An arginine stands on one of the β-strands of CopZ, a copper chaperone from Micrococcales, with a glutamate nearby on either side of it in the sheet. This face of CopZ is the target for a helical minibinder of 91 residues. Every structure and every statement about binding here comes from computational prediction, not from measurement.

Target sequence: MTTVTTLNVTGMTCGHCASAVTSELKALDDVQDVSVELHAGGTSRVAVVSKLPLTEAPLRDAVDEAGYAVESVEVLENAVAAESSAQAPARQATHTLPIVEK

Starting binder: SKAEQEYLFNFAMGEADRLEAELMRIIKTRKFKSEDARSKYSFIVGVAFRNSRKQVRKNAKGSYDKMMEIIEDIYNTHDMMLAAIEKNLVQ

Computed backbone of the complex, before any changes:
Amino acid sequence: MTTVTTLNVTGMTCGHCASAVTSELKALDDVQDVSVELHAGGTSRVAVVSKLPLTEAPLRDAVDEAGYAVESVEVLENAVAAESSAQAPARQATHTLPIVEK
Amino acid sequence: SKAEQEYLFNFAMGEADRLEAELMRIIKTRKFKSEDARSKYSFIVGVAFRNSRKQVRKNAKGSYDKMMEIIEDIYNTHDMMLAAIEKNLVQ
């Protein structure tokens, strides 16, 4: 199950800052991708994509190691997605899996 | 089989593109509780489906079962994003 965690990060001012944060986060286990929406002089948005839900502490530690501060963390997962994922072969009415013969 | 792998690859890439476009249309046309929410979900949706296509490409020559797992995850990602977006719309 893909999980997206958003971090609001303060202190980033340039592309080199974004690269440093990206590098530290990508070094964590289970991280599939990292993207930064830079807002120099304010609070930038960082998205971390992972296969499993990540705990907050390693994310904060990675950003701290890069030299910046996490203001907040939001994990994007919900009861509806969890309910659907518990019955992954059984799709809701909106999706159809392909039938492919071996 | 090589034919099966090519079919599943094209299907998965197509579905990722279609579902992302559907969500982006909603983000562009619907009224959000705040413009910050619209900006946030535009960013998040783009990142999520970029990753989906990355996983499809990494597994282009993988097993049928692995690719079906990735396709299922694409649909789950869409459903999760839609639910989150809907919580942020003006109803």

The arginine is target R45. Binder helix 2 lies across its sheet, helix 3 reaches both ends of the target chain, and helix 1 meets the C-terminal tail. Each round mutates the parent sequence, meaning the best design so far, and is compared with it.

## Round 1: V47→E, A84→R

Binder V47, in helix 2, rests on target S35 and A47, while A84 in helix 3 has no lasting contact. Note on this pair: predicted binding goes down sharply, and the parent sequence stays.

E47 hydrogen-bonds to target S35 but brings a negative charge close to target D33, and R84 lies against target L76. Repulsion between the acids is a plausible cause, though the arginine may contribute.

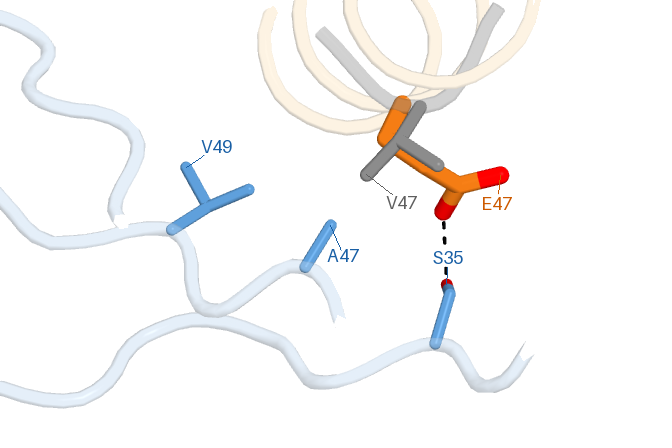
Binder V47→E beside target S35, A47 and V49, with the old side chain gray, the new one orange and target residues blue. Dashes in these pictures mark polar contacts in a single prediction; the text goes by what most predictions agree on, which may be fewer bonds.

## Round 2: E4→K, N76→D

Binder E4, in helix 1, leans on target V100, and N76 in helix 3 grazes target R91. With both mutations, the complex is predicted to be more stable, and they enter the parent sequence.

K4 hydrogen-bonds to the backbone of target E101 and K102, and the backbone of D76 bonds to target N78. Binder Y64 and D65 also engage the tail. A better-held tail may explain the gain, but neither mutation is tested alone.

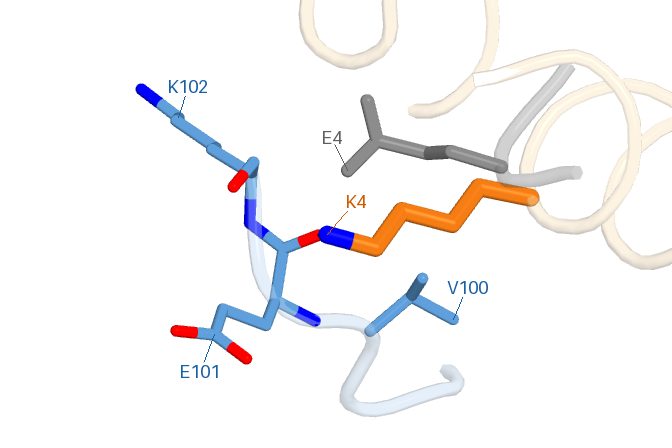
Binder E4→K with target V100, E101 and K102.

## Round 3: K40→R, A48→D

Both sites are in helix 2. Binder K40 lies along target R45 and forms a salt bridge with target E74, while A48 just reaches target V4. Status of the pair: predicted affinity is greatly diminished versus the parent sequence, so neither is kept.

R40 retains the salt bridge but loses the packing on R45. D48 hydrogen-bonds to target T2, yet places a charge beside a nonpolar patch, where shedding water is probably costly.

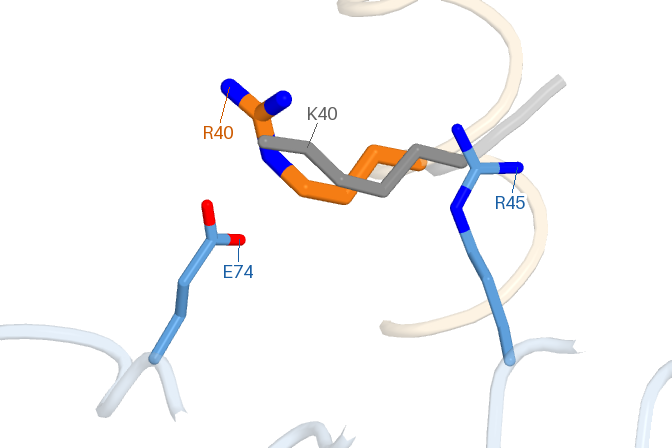
Binder K40→R with target R45 and E74.

## Round 4: V47→T, R50→W, D73→Y

Binder V47 sits on target S35 and A47, and R50, a turn further on, pairs with target D33 and hydrogen-bonds to S35. In helix 3, D73 bonds to the backbone of target M1. Note on these three: modelled binding falls steeply, and they are dropped.

T47 adds a hydrogen bond to S35, W50 hardly meets D33, and Y73 turns to target T2 and Q32. The new bonds seem not to make up for the lost salt bridge and N-terminal hydrogen bond.

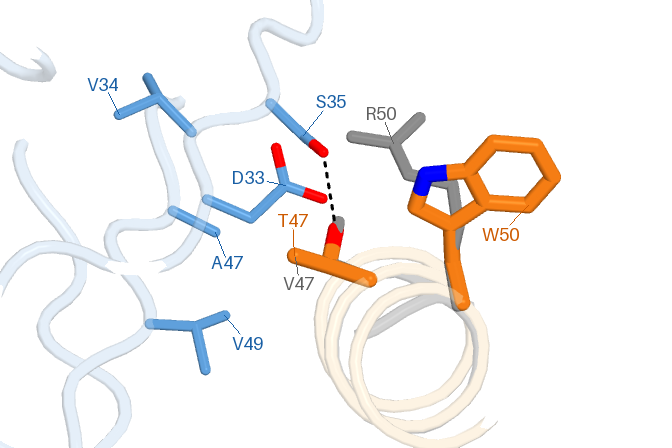
Binder V47→T and R50→W over target D33, V34, S35, A47 and V49.

## Round 5: K40→E, R50→S, Y75→L

Binder K40 and R50 form salt bridges with target E74 and D33, respectively. Y75, in helix 3, touches target H95 and L97 and bonds to the backbone of T96. Assuming the binder acquires all three, the complex is expected to be far less stable, so the parent sequence stands.

E40 now faces E74 with a like charge, S50 makes no lasting contact, and L75 settles on target R91 and H95. Removing both salt bridges is the likeliest explanation.

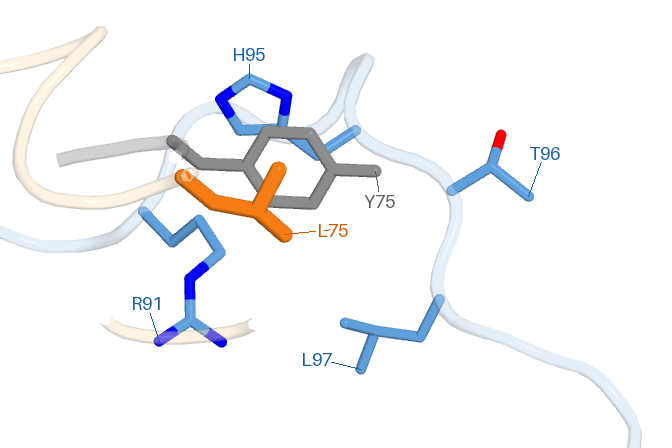
Binder Y75→L with target R91, H95, T96 and L97.

## Round 6: Y7→F, S52→L, L89→I

Binder Y7, in helix 1, rests on target V100. Neither S52 in helix 2 nor L89 near the binder's C-terminus holds a contact. Status of this set: predicted affinity is improved, and all three join the parent sequence.

F7 covers target P98 as well as V100, L52 brushes target T2, and I89 stays clear. A ring without its hydroxyl may suit this nonpolar stretch of tail, although the credit cannot be divided.

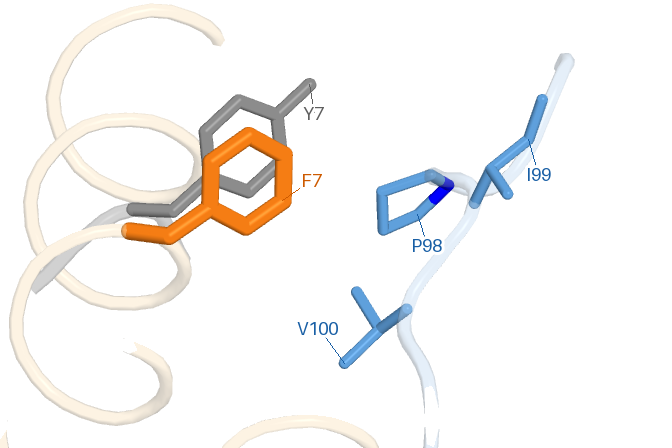
Binder Y7→F with target P98, I99 and V100.

## Round 7: V47→I, E72→K

Binder V47 contacts target S35 and A47, and E72 in helix 3 lies against target L97. Note on the pair: predicted binding stays about where it was, and the parent sequence is unchanged.

I47 spreads onto target D33, V34 and V49, but binder R50 loses its bond to S35 and K72 leaves L97. Position 47 appears to accept a slightly larger nonpolar side chain, though the added contacts bring no net gain here.

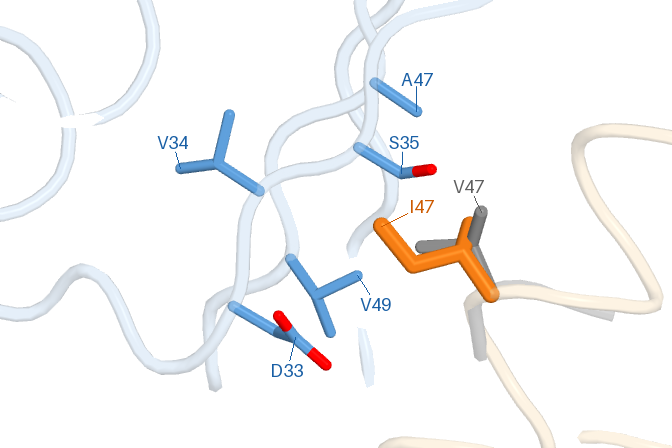
Binder V47→I over target D33, V34, S35, A47 and V49.

## Round 8: A48→W, K54→S, D79→S

In helix 2, binder A48 skims target V4, and K54 skims target Q32 and D33. D79 in helix 3 has a salt bridge to target R91 and a hydrogen bond to H95. With these mutations, the modelled complex is much less stable, and none is retained.

W48 presses on target V4, L76 and E77, and neither serine holds a contact. The binder shifts, breaking the bond between its N51 and target Q32. The bulky ring may displace helix 2, and the lost salt bridge could add to the cost.

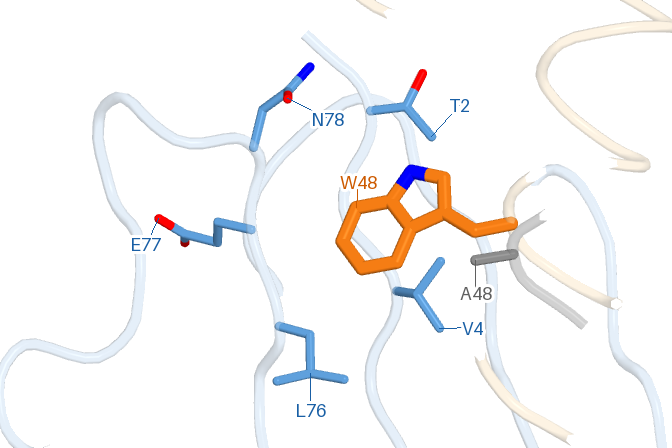
Binder A48→W among target T2, V4, L76, E77 and N78.

## Round 9: F7→W, D65→N

Binder F7 covers target P98 and V100, and D65 in helix 3 pairs with target K102. Status of these mutations: predicted affinity is roughly retained, and the parent sequence keeps its place.

W7 touches only P98, and N65 gives up the salt bridge. That exposed charge pair at the tip of the tail therefore looks dispensable.

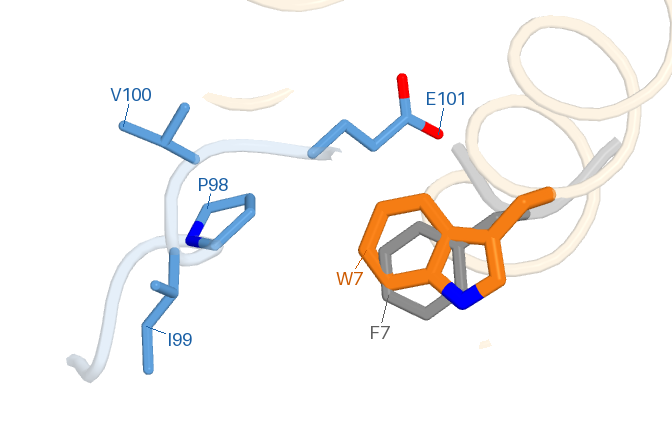
Binder F7→W with target P98, I99, V100 and E101.

## Round 10: Q55→E, A84→I

Binder Q55, in helix 2, lightly touches target Q32, and A84 now rests on target L76. Note on the two together: computed binding goes down, so both are set aside.

E55 hydrogen-bonds to Q32 and I84 reaches target V80 as well as L76, while binder D73 trades its bond to target M1 for a salt bridge with target K51. These contacts do not clearly explain the decline.

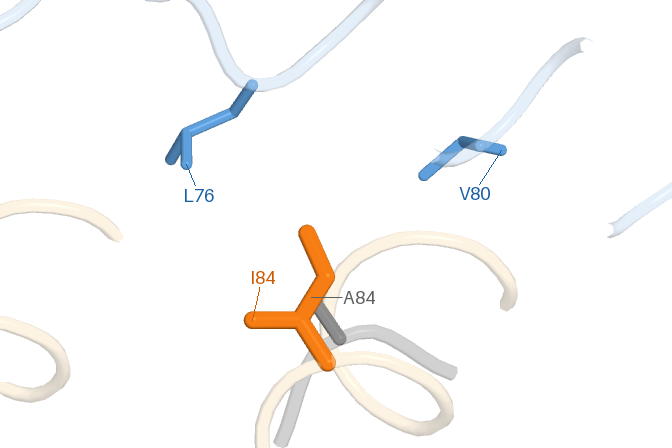
Binder A84→I with target L76 and V80.

## Round 11: F43→L, V45→T

Binder F43, in helix 2, spans target S35, V36, E37, R45 and A47. Binder V45, in the same helix, has no regular partner. Assuming the binder acquires both, the complex is predicted to be more stable, and this becomes the parent sequence.

L43 keeps those contacts except V36, and T45 stays off the target. Binder S39 gains a hydrogen bond to target E37, and binder V47 moves from target A47 onto D33 and V49. The smaller leucine may let the helix seat better, though an indirect effect of T45 is possible.

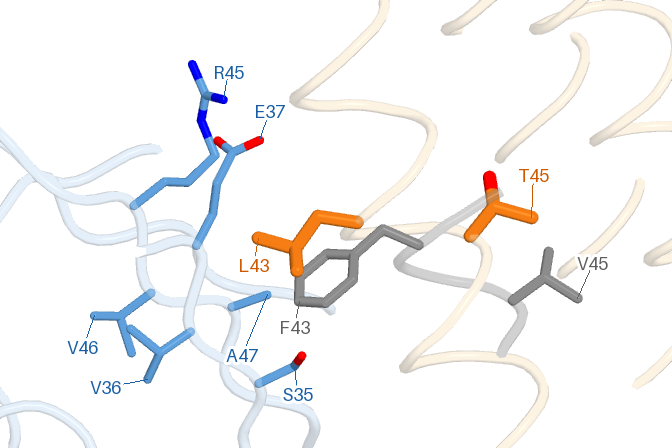
Binder F43→L and V45→T with target S35, V36, E37, R45, V46 and A47.

## Round 12: E72→D, Y75→K

Binder E72 has no lasting contact in this parent sequence, and Y75 leans on target H95. Status of the pair: modelled affinity is about the same, and neither is carried forward.

The binder repositions, leaving D72 free and K75 just within reach of target E101. The tyrosine's contact with the tail seems replaceable.

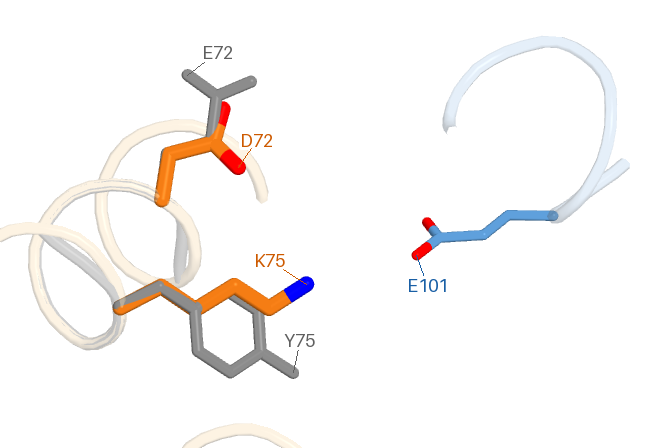
Binder Y75→K and E72→D with target E101, the old binder laid onto the new pose.

## Round 13: V47→K, E72→L

Binder V47 sits on target D33, S35 and V49, while E72 remains free. Note on this combination: predicted binding drops sharply, and the parent sequence stays.

The variant cannot be placed on the target reliably, so there are no new contacts to read. Both charges tried at binder position 47 accompany large losses, suggesting a need for a nonpolar residue, but L72 could also be responsible.

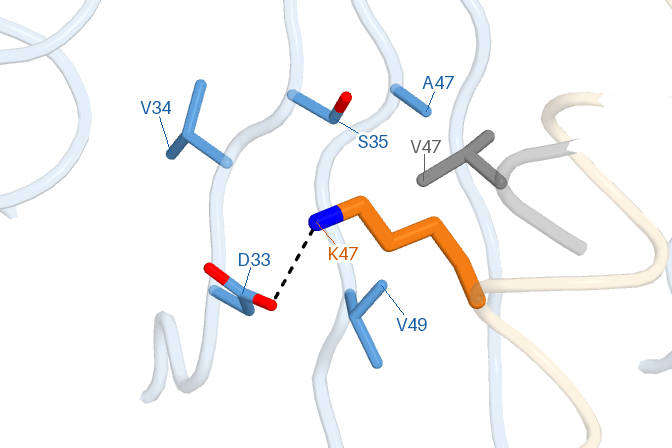
Binder V47→K with target D33, V34, S35, A47 and V49.

## Round 14: Y41→I, E72→L

Binder Y41, in helix 2, glances off target L76, and E72 has no partner. With both changed, the complex is expected to be far less stable, and the variant is discarded.

I41 loses its contact, L72 lies on target L97, and binder T77 lets go of target T2. These changes explain little of so large a loss. Y41 may support the binder's own fold, or the leucine shared with round 13 may be unfavorable.

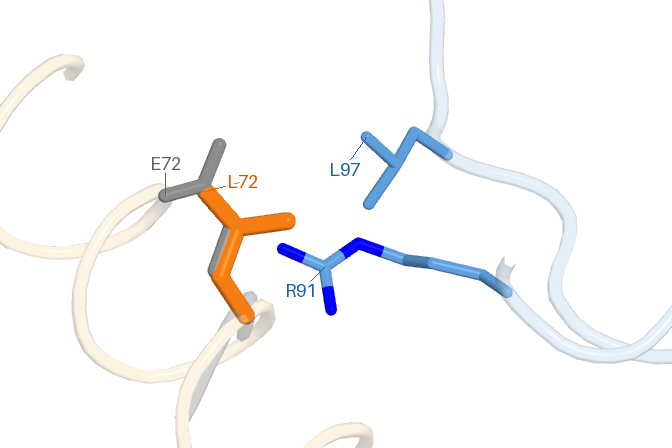
Binder E72→L with target R91 and L97, the old binder laid onto the new pose.

## Round 15: D36→N, A48→Y, M81→I

Binder D36, in helix 2, forms a salt bridge with target R45, and A48 grazes target T2, V4 and V49. M81 in helix 3 rests on target L76. Status of the trio: predicted affinity is greatly diminished, so none is adopted.

N36 keeps only a hydrogen bond to R45, and I81 scarcely reaches L76. Y48 makes extensive contact with target T2, T3, V4 and L76, but the binder shifts and its D73 releases target M1. As with tryptophan, a large ring at position 48 may force the binder out of place.

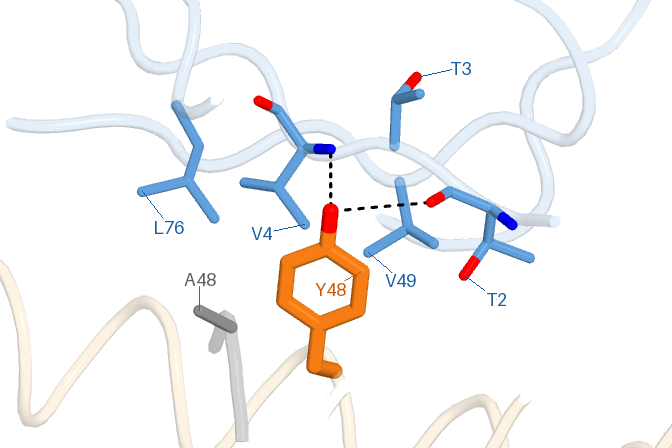
Binder A48→Y among target T2, T3, V4, V49 and L76.

## Round 16: E72→S, D73→L

Binder E72 is free, whereas D73 lies against target M1 and hydrogen-bonds to the M1 and T2 backbone and the T2 side chain. Note on these neighbors: computed binding goes down steeply, and the parent sequence holds.

S72 brushes target L97, and L73 still touches M1, but its side chain cannot hydrogen-bond. Losing that polar hold on the target's N-terminus is the probable cause.

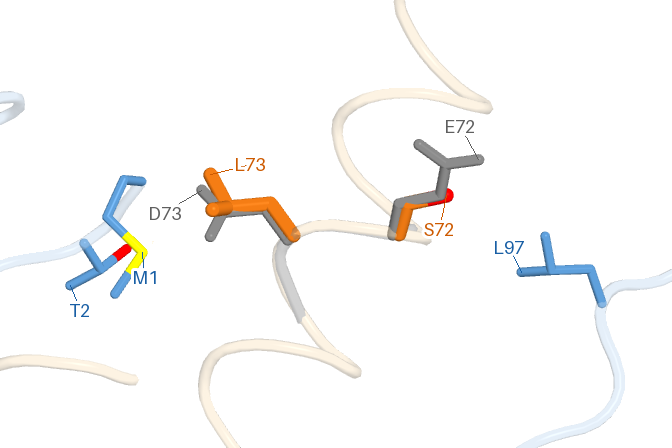
Binder D73→L and E72→S with target M1, T2 and L97, the old binder laid onto the new pose.

## Round 17: K40→A, D73→Q, D76→L

Binder K40 contacts target R45 and E74, D73 holds target M1 and T2, and D76 only skims target R91. Assuming the binder acquires these three, the complex is predicted to be much less stable, and they are left out.

No dependable binding arrangement emerges. The result fits the earlier losses at binder positions 40 and 73, without separating their effects from that of L76.

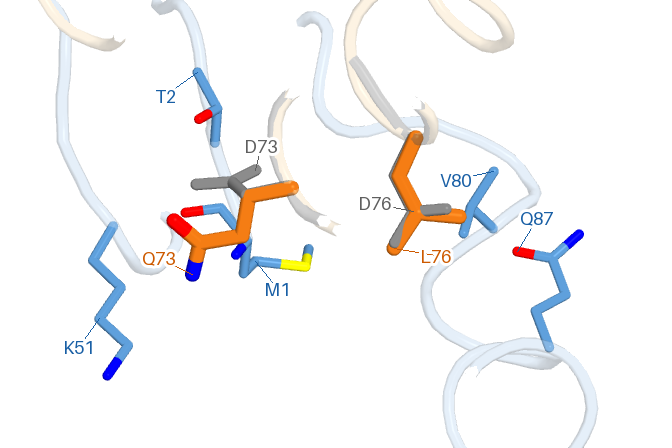
Binder D73→Q and D76→L with target M1, T2, K51, V80 and Q87, the variant laid onto the earlier design's pose.

## What CopZ wants from a binder

The best design comes from round 11 and carries E4→K, Y7→F, F43→L, V45→T, S52→L, N76→D and L89→I. It is predicted to bind far better than the start, with a confidently modelled interface.

Final binder: SKAKQEFLFNFAMGEADRLEAELMRIIKTRKFKSEDARSKYSLITGVAFRNLRKQVRKNAKGSYDKMMEIIEDIYDTHDMMLAAIEKNIVQ

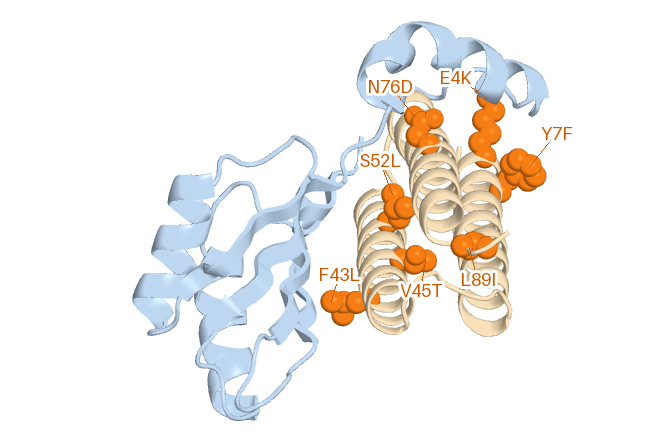
The whole final complex, with the target pale blue, the binder pale orange and side chains that differ from the start as orange spheres.

The predictions favor medium-sized nonpolar side chains along the middle of helix 2: L43, I44 and valine or isoleucine at 47, covering the target sheet around V4, S35, A47 and V49. Complementary charges flank them, with binder D36 opposite target R45, K40 opposite E74, and R50 and K54 opposite D33. Binder S39 and N51 add hydrogen bonds to target E37 and Q32.

On helix 3, the models favor binder D73 and T77 bonding to the target's N-terminus, D79 pairing with target R91, and M80, M81 and A84 against target L76. The target's tail rests on binder F7, F11, Y64, M68 and Y75 and appears more forgiving of substitutions.

The predictions argue against a charge at binder position 47, bulk or charge at 48, leucine at 72, and replacing K40, R50 or D73. Each of these is tested only alongside other mutations, so the warnings rest on recurring patterns. Extra contacts bring no predicted benefit when they come at the expense of the binder's seating and its main polar anchors.